The target is a DNA-binding XRE family transcriptional regulator from Eubacteriales.

Target sequence: MDKININYVEIGNRIRTAREAQGLTQEEASEKCDITTAFYGNIERGDRKMSVETLFKISIGLGVSADTLLFGKVSQKSEEALRLLLGIQGKVDEKQFEKYLLIIKNIATIIERL

Starting antibody Fv, with heavy (HC) and light (LC) chains each numbered sequentially: VH: QITLKESGPTLVKPTQTLTLTCTFSGFSLSRRFLGFSWIRQPPGKALEWLASINSNDKKSNNPSLKSRLTVTKDTSKNQVVLTMTNMDPVDTATYYCARIIPRSYGGLVLDVWGQGTLVTVSS VL: DIQMTQSPSSLSTSVGDRVTITCRASQGVSNRLAWYQQKPGKAPKLLIYAAFLLKSGVASRFSGSGSGTDFTFTISSLQPEDVATYFCQQSLGGTATFGQGTKLEIK

Every structure and binding outcome here comes from computation rather than experiment.

## Step 1

Q: Should I expect HC L29->F, HC R32->H and LC Y49->F to leave binding intact, or change it?

A: Change it, much for the worse, according to the prediction. In the starting design, our first reference, HC L29 rests against target E28 and E31, HC R32 hydrogen-bonds to the target Q22 backbone, and framework residue LC Y49 hydrogen-bonds to target D34. Phenylalanine lacks the hydroxyl for that last bond, but the variant cannot be placed reliably, and no single mutation can be blamed.

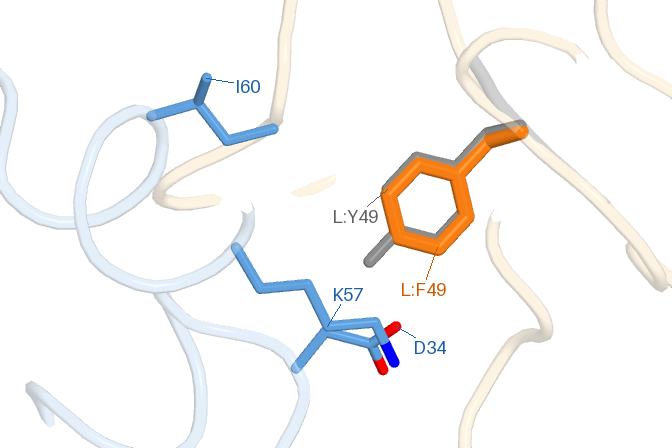
LC Y49->F overlaid on the reference pose near target D34, K57 and I60, with the old side chain gray, the new one orange and target residues blue. Only one of the repeated predictions is pictured each time, with dashes for its possible hydrogen bonds; the text goes by what most predictions agree on, which may be fewer bonds.

## Step 2

Q: I'm deciding whether to order the variant with HC Y105->I and LC T95->I. Does it bind better or worse than the reference?

A: Better; predicted binding improves, and both mutations are kept. In CDR-H3, HC I105 retains the tyrosine's contacts with target I60 and G63 and adds a backbone-to-backbone hydrogen bond with I60. Neighbouring HC S104 gains a similar bond with target G61 and touches L62. LC position 95 makes no lasting contact either way, so a better-seated CDR-H3 is the likelier explanation.

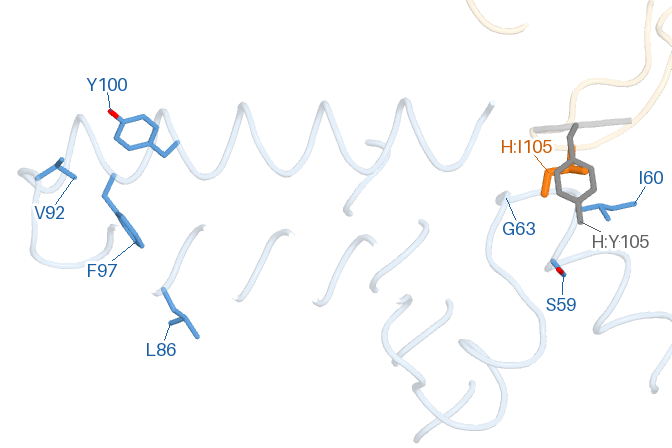
HC Y105->I with target residues including S59, I60 and G63.

## Step 3

Q: Is the HC I101->M variant worse at binding than the reference?

A: No, it is predicted to be better, and it becomes the reference. This CDR-H3 isoleucine has no stable target contact, whereas methionine lies against target D34, probably because its unbranched chain reaches farther. CDR-H1 also rearranges: HC S28 and HC L29 lose their contacts, HC F33 takes over at target E28 and E31, and HC R32 meets target L24.

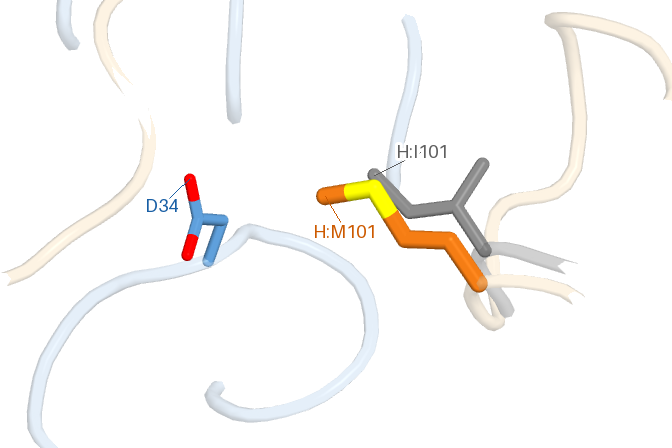
HC I101->M beside target D34.

## Step 4

Q: Is binding enhanced by HC R31->T, HC I100->L and HC R103->L?

A: No, it is essentially unaltered in the model, and the reference stays. HC positions 31 and 100 have no persistent target contact before or after. Both arginine and leucine at HC 103 lean on target I60, suggesting that this contact needs no charge.

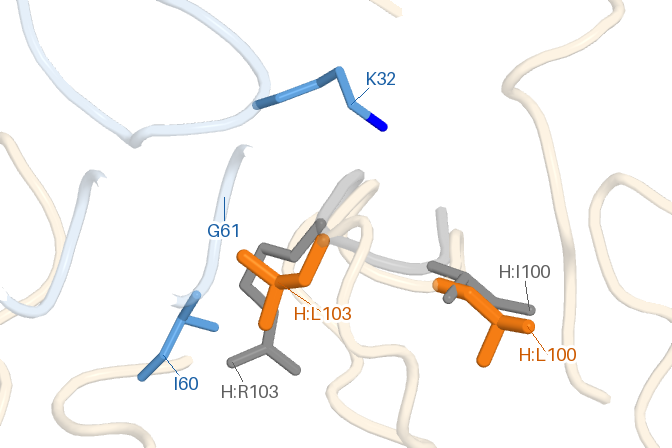
HC R103->L and HC I100->L with target K32, I60 and G61.

## Step 5

Q: Is HC N54->Y likely to harm binding?

A: Yes, it is predicted to be harmful and is dropped. Neither residue engages the target from this CDR-H2 position, yet HC R32 loses its contact with target L24, and HC F33 its contacts with target E28 and E31. The larger ring may disturb CDR-H1 indirectly.

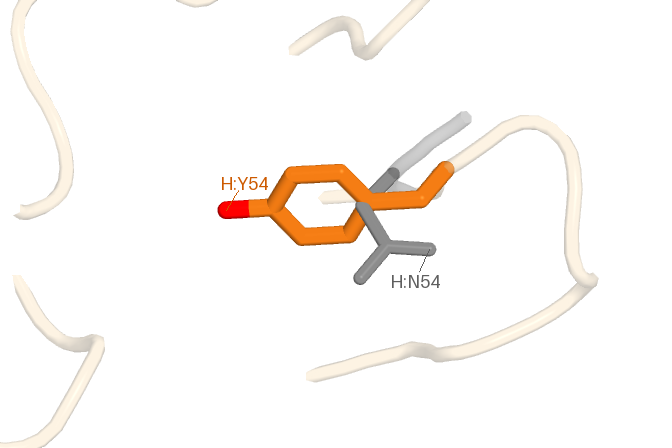
HC N54->Y, with the reference overlaid on the new pose and no target residue near enough to draw.

## Step 6

Q: Should I expect HC R32->H, LC A50->W and LC L53->V to preserve binding, or change it?

A: Change it, with a large predicted loss. In the reference, HC R32 forms a salt bridge with target E28, which the shorter, mostly neutral histidine is unlikely to keep. In CDR-L2, LC A50 only grazes target I60, while LC L53 covers target E53, F56 and K57. Tryptophan may crowd the first site and valine underfill the second, but there is no dependable pose to check.

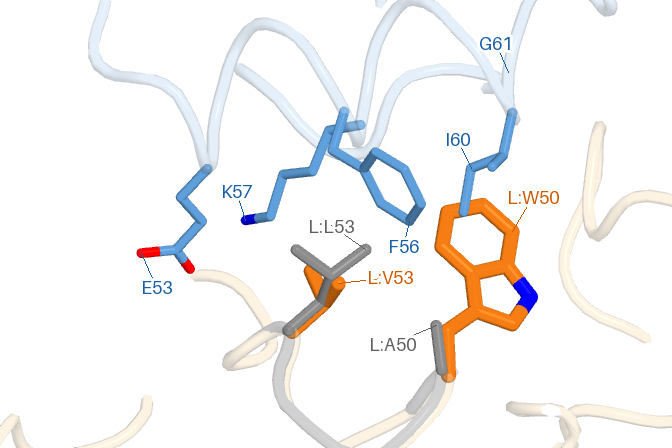
LC L53->V and LC A50->W on the reference pose, with target E53, F56, K57, I60 and G61.

## Step 7

Q: I'm considering ordering HC P102->L with LC Y49->F and LC L53->V. Does this variant bind better or worse?

A: Worse; computed binding drops sharply, and no convincing pose emerges. The mutations replace a CDR-H3 proline resting on target E31, remove the hydroxyl that bonds to target D34, and shorten a side chain lying along the target's E53–K57 stretch. Any of these could contribute.

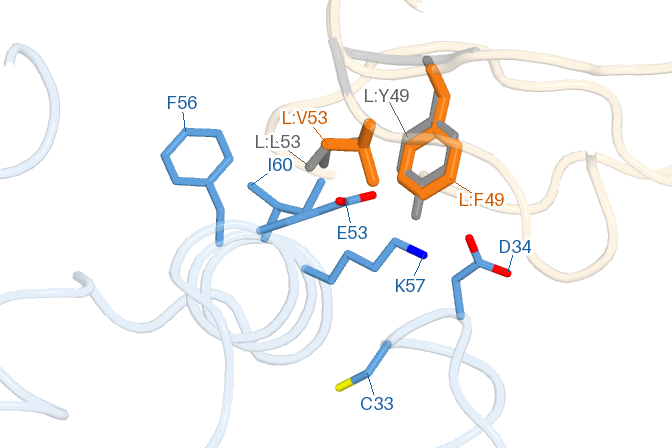
LC L53->V and LC Y49->F on the reference pose, near target D34, E53, F56, K57 and I60.

## Step 8

Q: Is the variant with HC F33->E, HC I105->H and LC Y49->K worse at binding than the reference?

A: Yes, it is predicted to be far worse, and its placement is uncertain. HC F33 lies across target E28, E31 and K32, where glutamate could be repelled by the two acids. Histidine puts a polar ring against hydrophobic target I60. Lysine might pair with target D34, but it gives up the aromatic surface that LC Y49 presents to target D34 and I60.

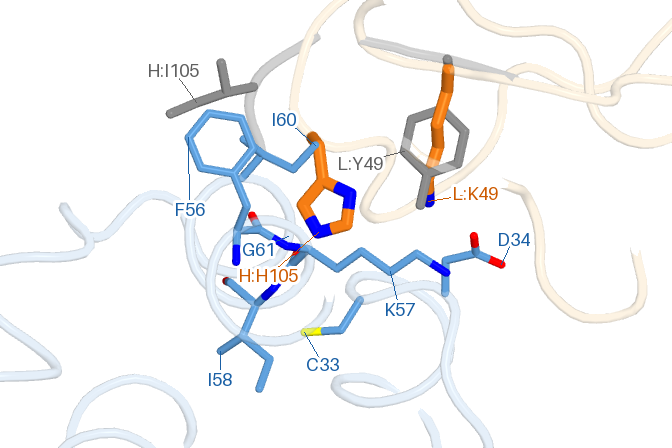
HC I105->H and LC Y49->K on the reference pose, near target D34, K57, I60 and G61.

## Step 9

Q: Do HC F33->L, LC Y49->F and LC K55->V enhance binding?

A: No, predicted binding is greatly diminished. The reference holds target D34 through both a hydrogen bond from LC Y49 and a salt bridge from LC K55, and neither replacement can make those bonds. Stranding that carboxylate is a plausible cost, though the HC F33 ring is also gone and the model finds no trustworthy pose.

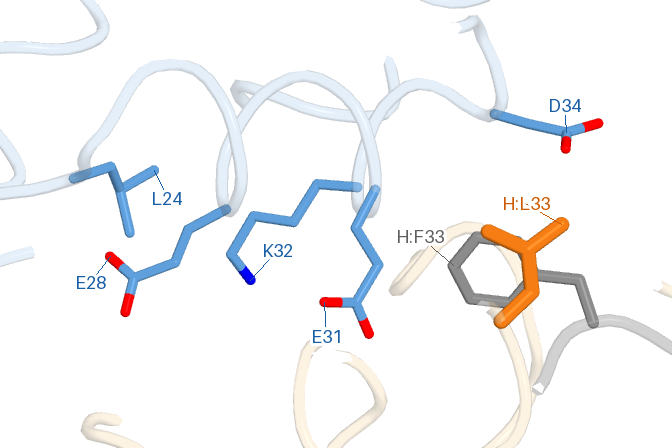
HC F33->L with target L24, E28, E31, K32 and D34.

## Step 10

Q: Is HC F33->N alone likely to harm binding?

A: Yes, the prediction is severe harm. Phenylalanine covers target E28, E31 and K32, whereas asparagine keeps no regular contact. The pose moves, and HC R32 parts from target L24. Even charged side chains have hydrocarbon stems, which a broad ring probably covers better than a small amide.

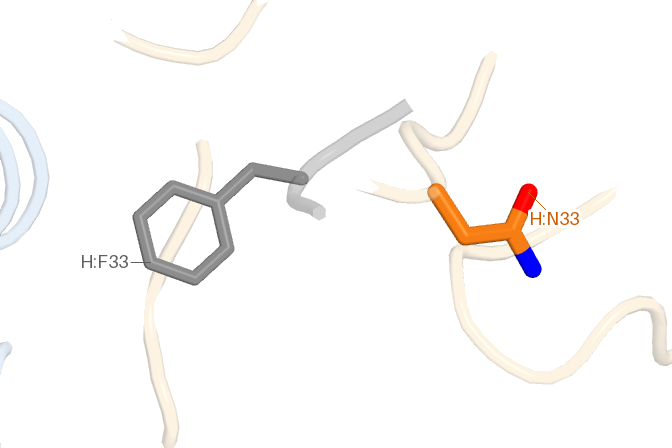
HC F33->N, with the reference overlaid on the new pose and no target residue within drawing range.

## Step 11

Q: Should I expect HC R31->T, HC R103->L and HC L110->F to leave binding intact, or change it?

A: Change it, for the better, in the prediction, and all three join the reference. HC L103 keeps the contact with target I60, while HC positions 31 and 110 still make no lasting contact. HC S28 regains its hydrogen bond to target E31, and HC L29 replaces HC F33 against target E28 and E31. Step 4 shares two of these mutations without benefit, so the difference presumably lies in adding HC F110 or retaining HC I100. Direct contacts explain neither.

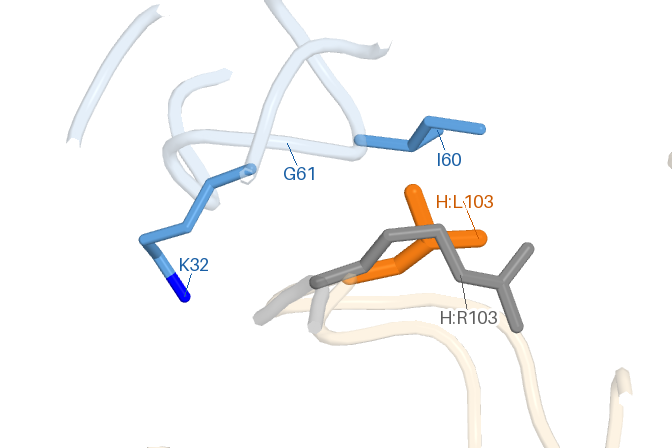
HC R103->L with target K32, I60 and G61.

## Step 12

Q: I'm deciding whether to order HC R99->K with LC K55->R. Does this variant bind better or worse than the reference?

A: Worse; predicted binding drops. Both salt bridges survive, HC K99 with target E31 and LC R55 with target D34. However, HC S30 loses its backbone bond to target E28, and HC R32 moves from target Q22 to G23 and E28. Side-chain geometry may matter beyond charge, though these mixed changes give no clear cause.

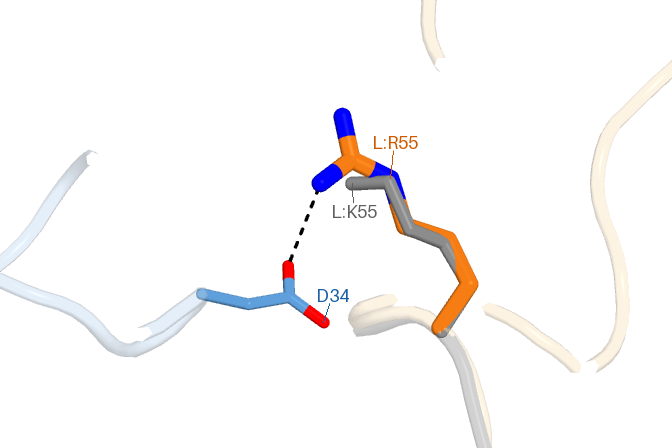
LC K55->R beside target D34, with the reference overlaid on the new pose.

## Step 13

Q: Is the variant with HC S104->M and LC L54->E worse at binding than the reference?

A: Yes, it is computed to be far worse. Methionine keeps the backbone pairing with target I60 and G61 and adds packing, but loses serine's other hydrogen bonds, to target K32 and the G61 backbone. LC E54 keeps the backbone bond to target K57 while bringing negative charge toward a region containing target E53 and D34. Either the lost hydroxyl or the added charge could be responsible.

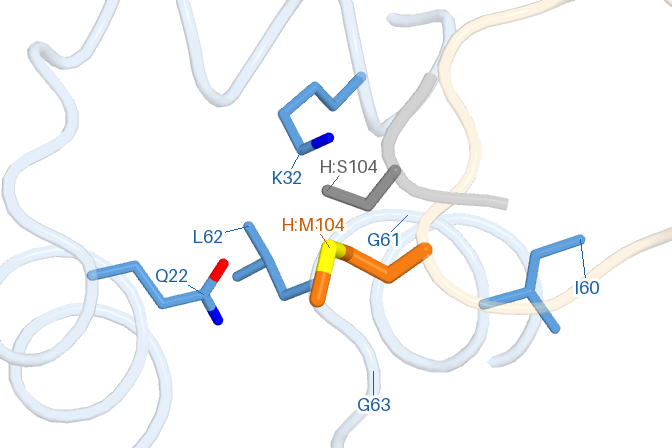
HC S104->M with target Q22, K32 and I60 through G63.

## Step 14

Q: Is binding enhanced by LC N31->F with LC K55->D?

A: No, modelled binding is diminished. In CDR-L1, asparagine merely brushes target F56, while phenylalanine reaches a largely hydrophobic patch of target I60, N106, I107 and I110. Meanwhile, LC D55 replaces the salt bridge to target D34 with two neighbouring negative charges, and CDR-H1 loses hydrogen bonds. Repulsion plausibly outweighs any benefit from the ring.

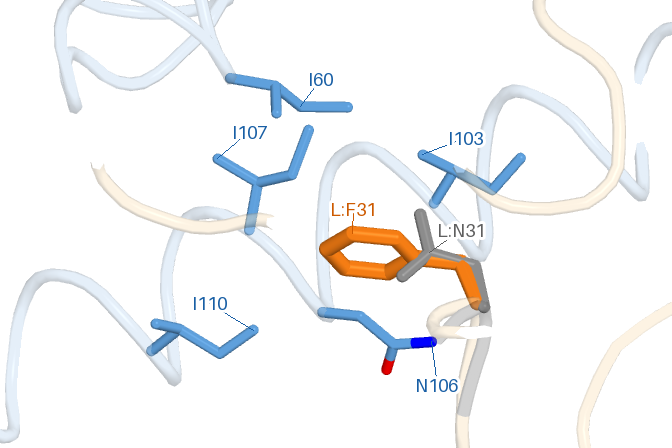
LC N31->F with target I60, I103, N106, I107 and I110, the reference overlaid on the new pose.

## Step 15

Q: Is HC L29->I likely to harm binding?

A: Yes, it is expected to be harmful. Leucine lies against target E28, E31 and K32, but its isomer holds no consistent contact, and HC I105 also loses touch with target G63. Branching closer to the backbone may keep isoleucine from fitting against this helix.

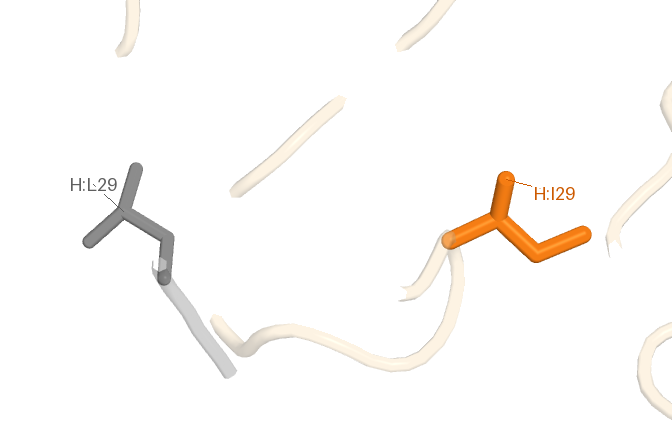
HC L29->I, with the reference overlaid on the new pose and no target residue close enough to show.

## Step 16

Q: Should I expect HC I105->L and LC K55->S to leave binding intact, or change it?

A: Change it, with a steep predicted decline and no reliable pose. Serine cannot form lysine's salt bridge with target D34. Leucine stays hydrophobic but may fit differently against target I60 and G63, and the two effects cannot be separated.

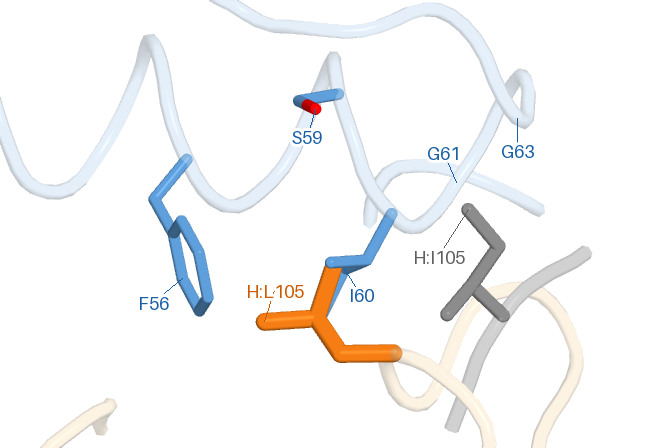
HC I105->L on the reference pose, with target F56, S59, I60, G61 and G63.

## What the predictions favor

The best design is the reference from step 11, carrying HC R31->T, HC I101->M, HC R103->L, HC Y105->I, HC L110->F and LC T95->I. It is predicted to bind far better than the start, with moderate confidence in the modelled interface.

Final sequence: VH: QITLKESGPTLVKPTQTLTLTCTFSGFSLSTRFLGFSWIRQPPGKALEWLASINSNDKKSNNPSLKSRLTVTKDTSKNQVVLTMTNMDPVDTATYYCARIMPLSIGGLVFDVWGQGTLVTVSS VL: DIQMTQSPSSLSTSVGDRVTITCRASQGVSNRLAWYQQKPGKAPKLLIYAAFLLKSGVASRFSGSGSGTDFTFTISSLQPEDVATYFCQQSLGGIATFGQGTKLEIK

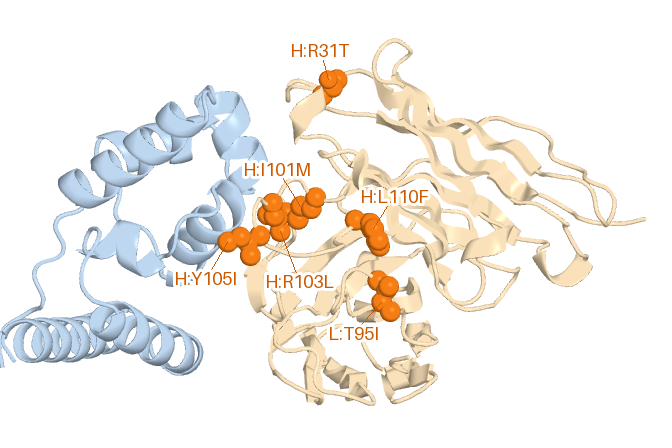
The whole final complex, with the target pale blue, the binder pale orange and side chains that differ from the start as orange spheres.

Around target D34, the predictions favor a hydrogen-bonding tyrosine at LC 49, lysine at LC 55 and a flexible methionine at HC 101, supported by the LC S56 backbone. Every variant altering LC 49 or LC 55 fares worse, though always alongside other mutations. Nearby, hydrophobic LC F52 and LC L53 cover the helix bearing target E53 and F56.

Along target I60 to G63, the favored arrangement is backbone pairing with CDR-H3, with a small hydroxyl-bearing HC S104 between aliphatic HC L103 and HC I105. On the helix carrying target E28 and E31, it is leucine at HC 29, hydrogen bonds from HC S28 and HC S30, and a salt bridge from HC R99, with aromatic HC F33 beside them on target L24.

The predictions argue against a small polar residue at HC 33, isoleucine at HC 29 and tyrosine at HC 54. Less directly, they discourage placing acids near the target's acids or trading hydrogen bonds and salt bridges for extra hydrophobic contact.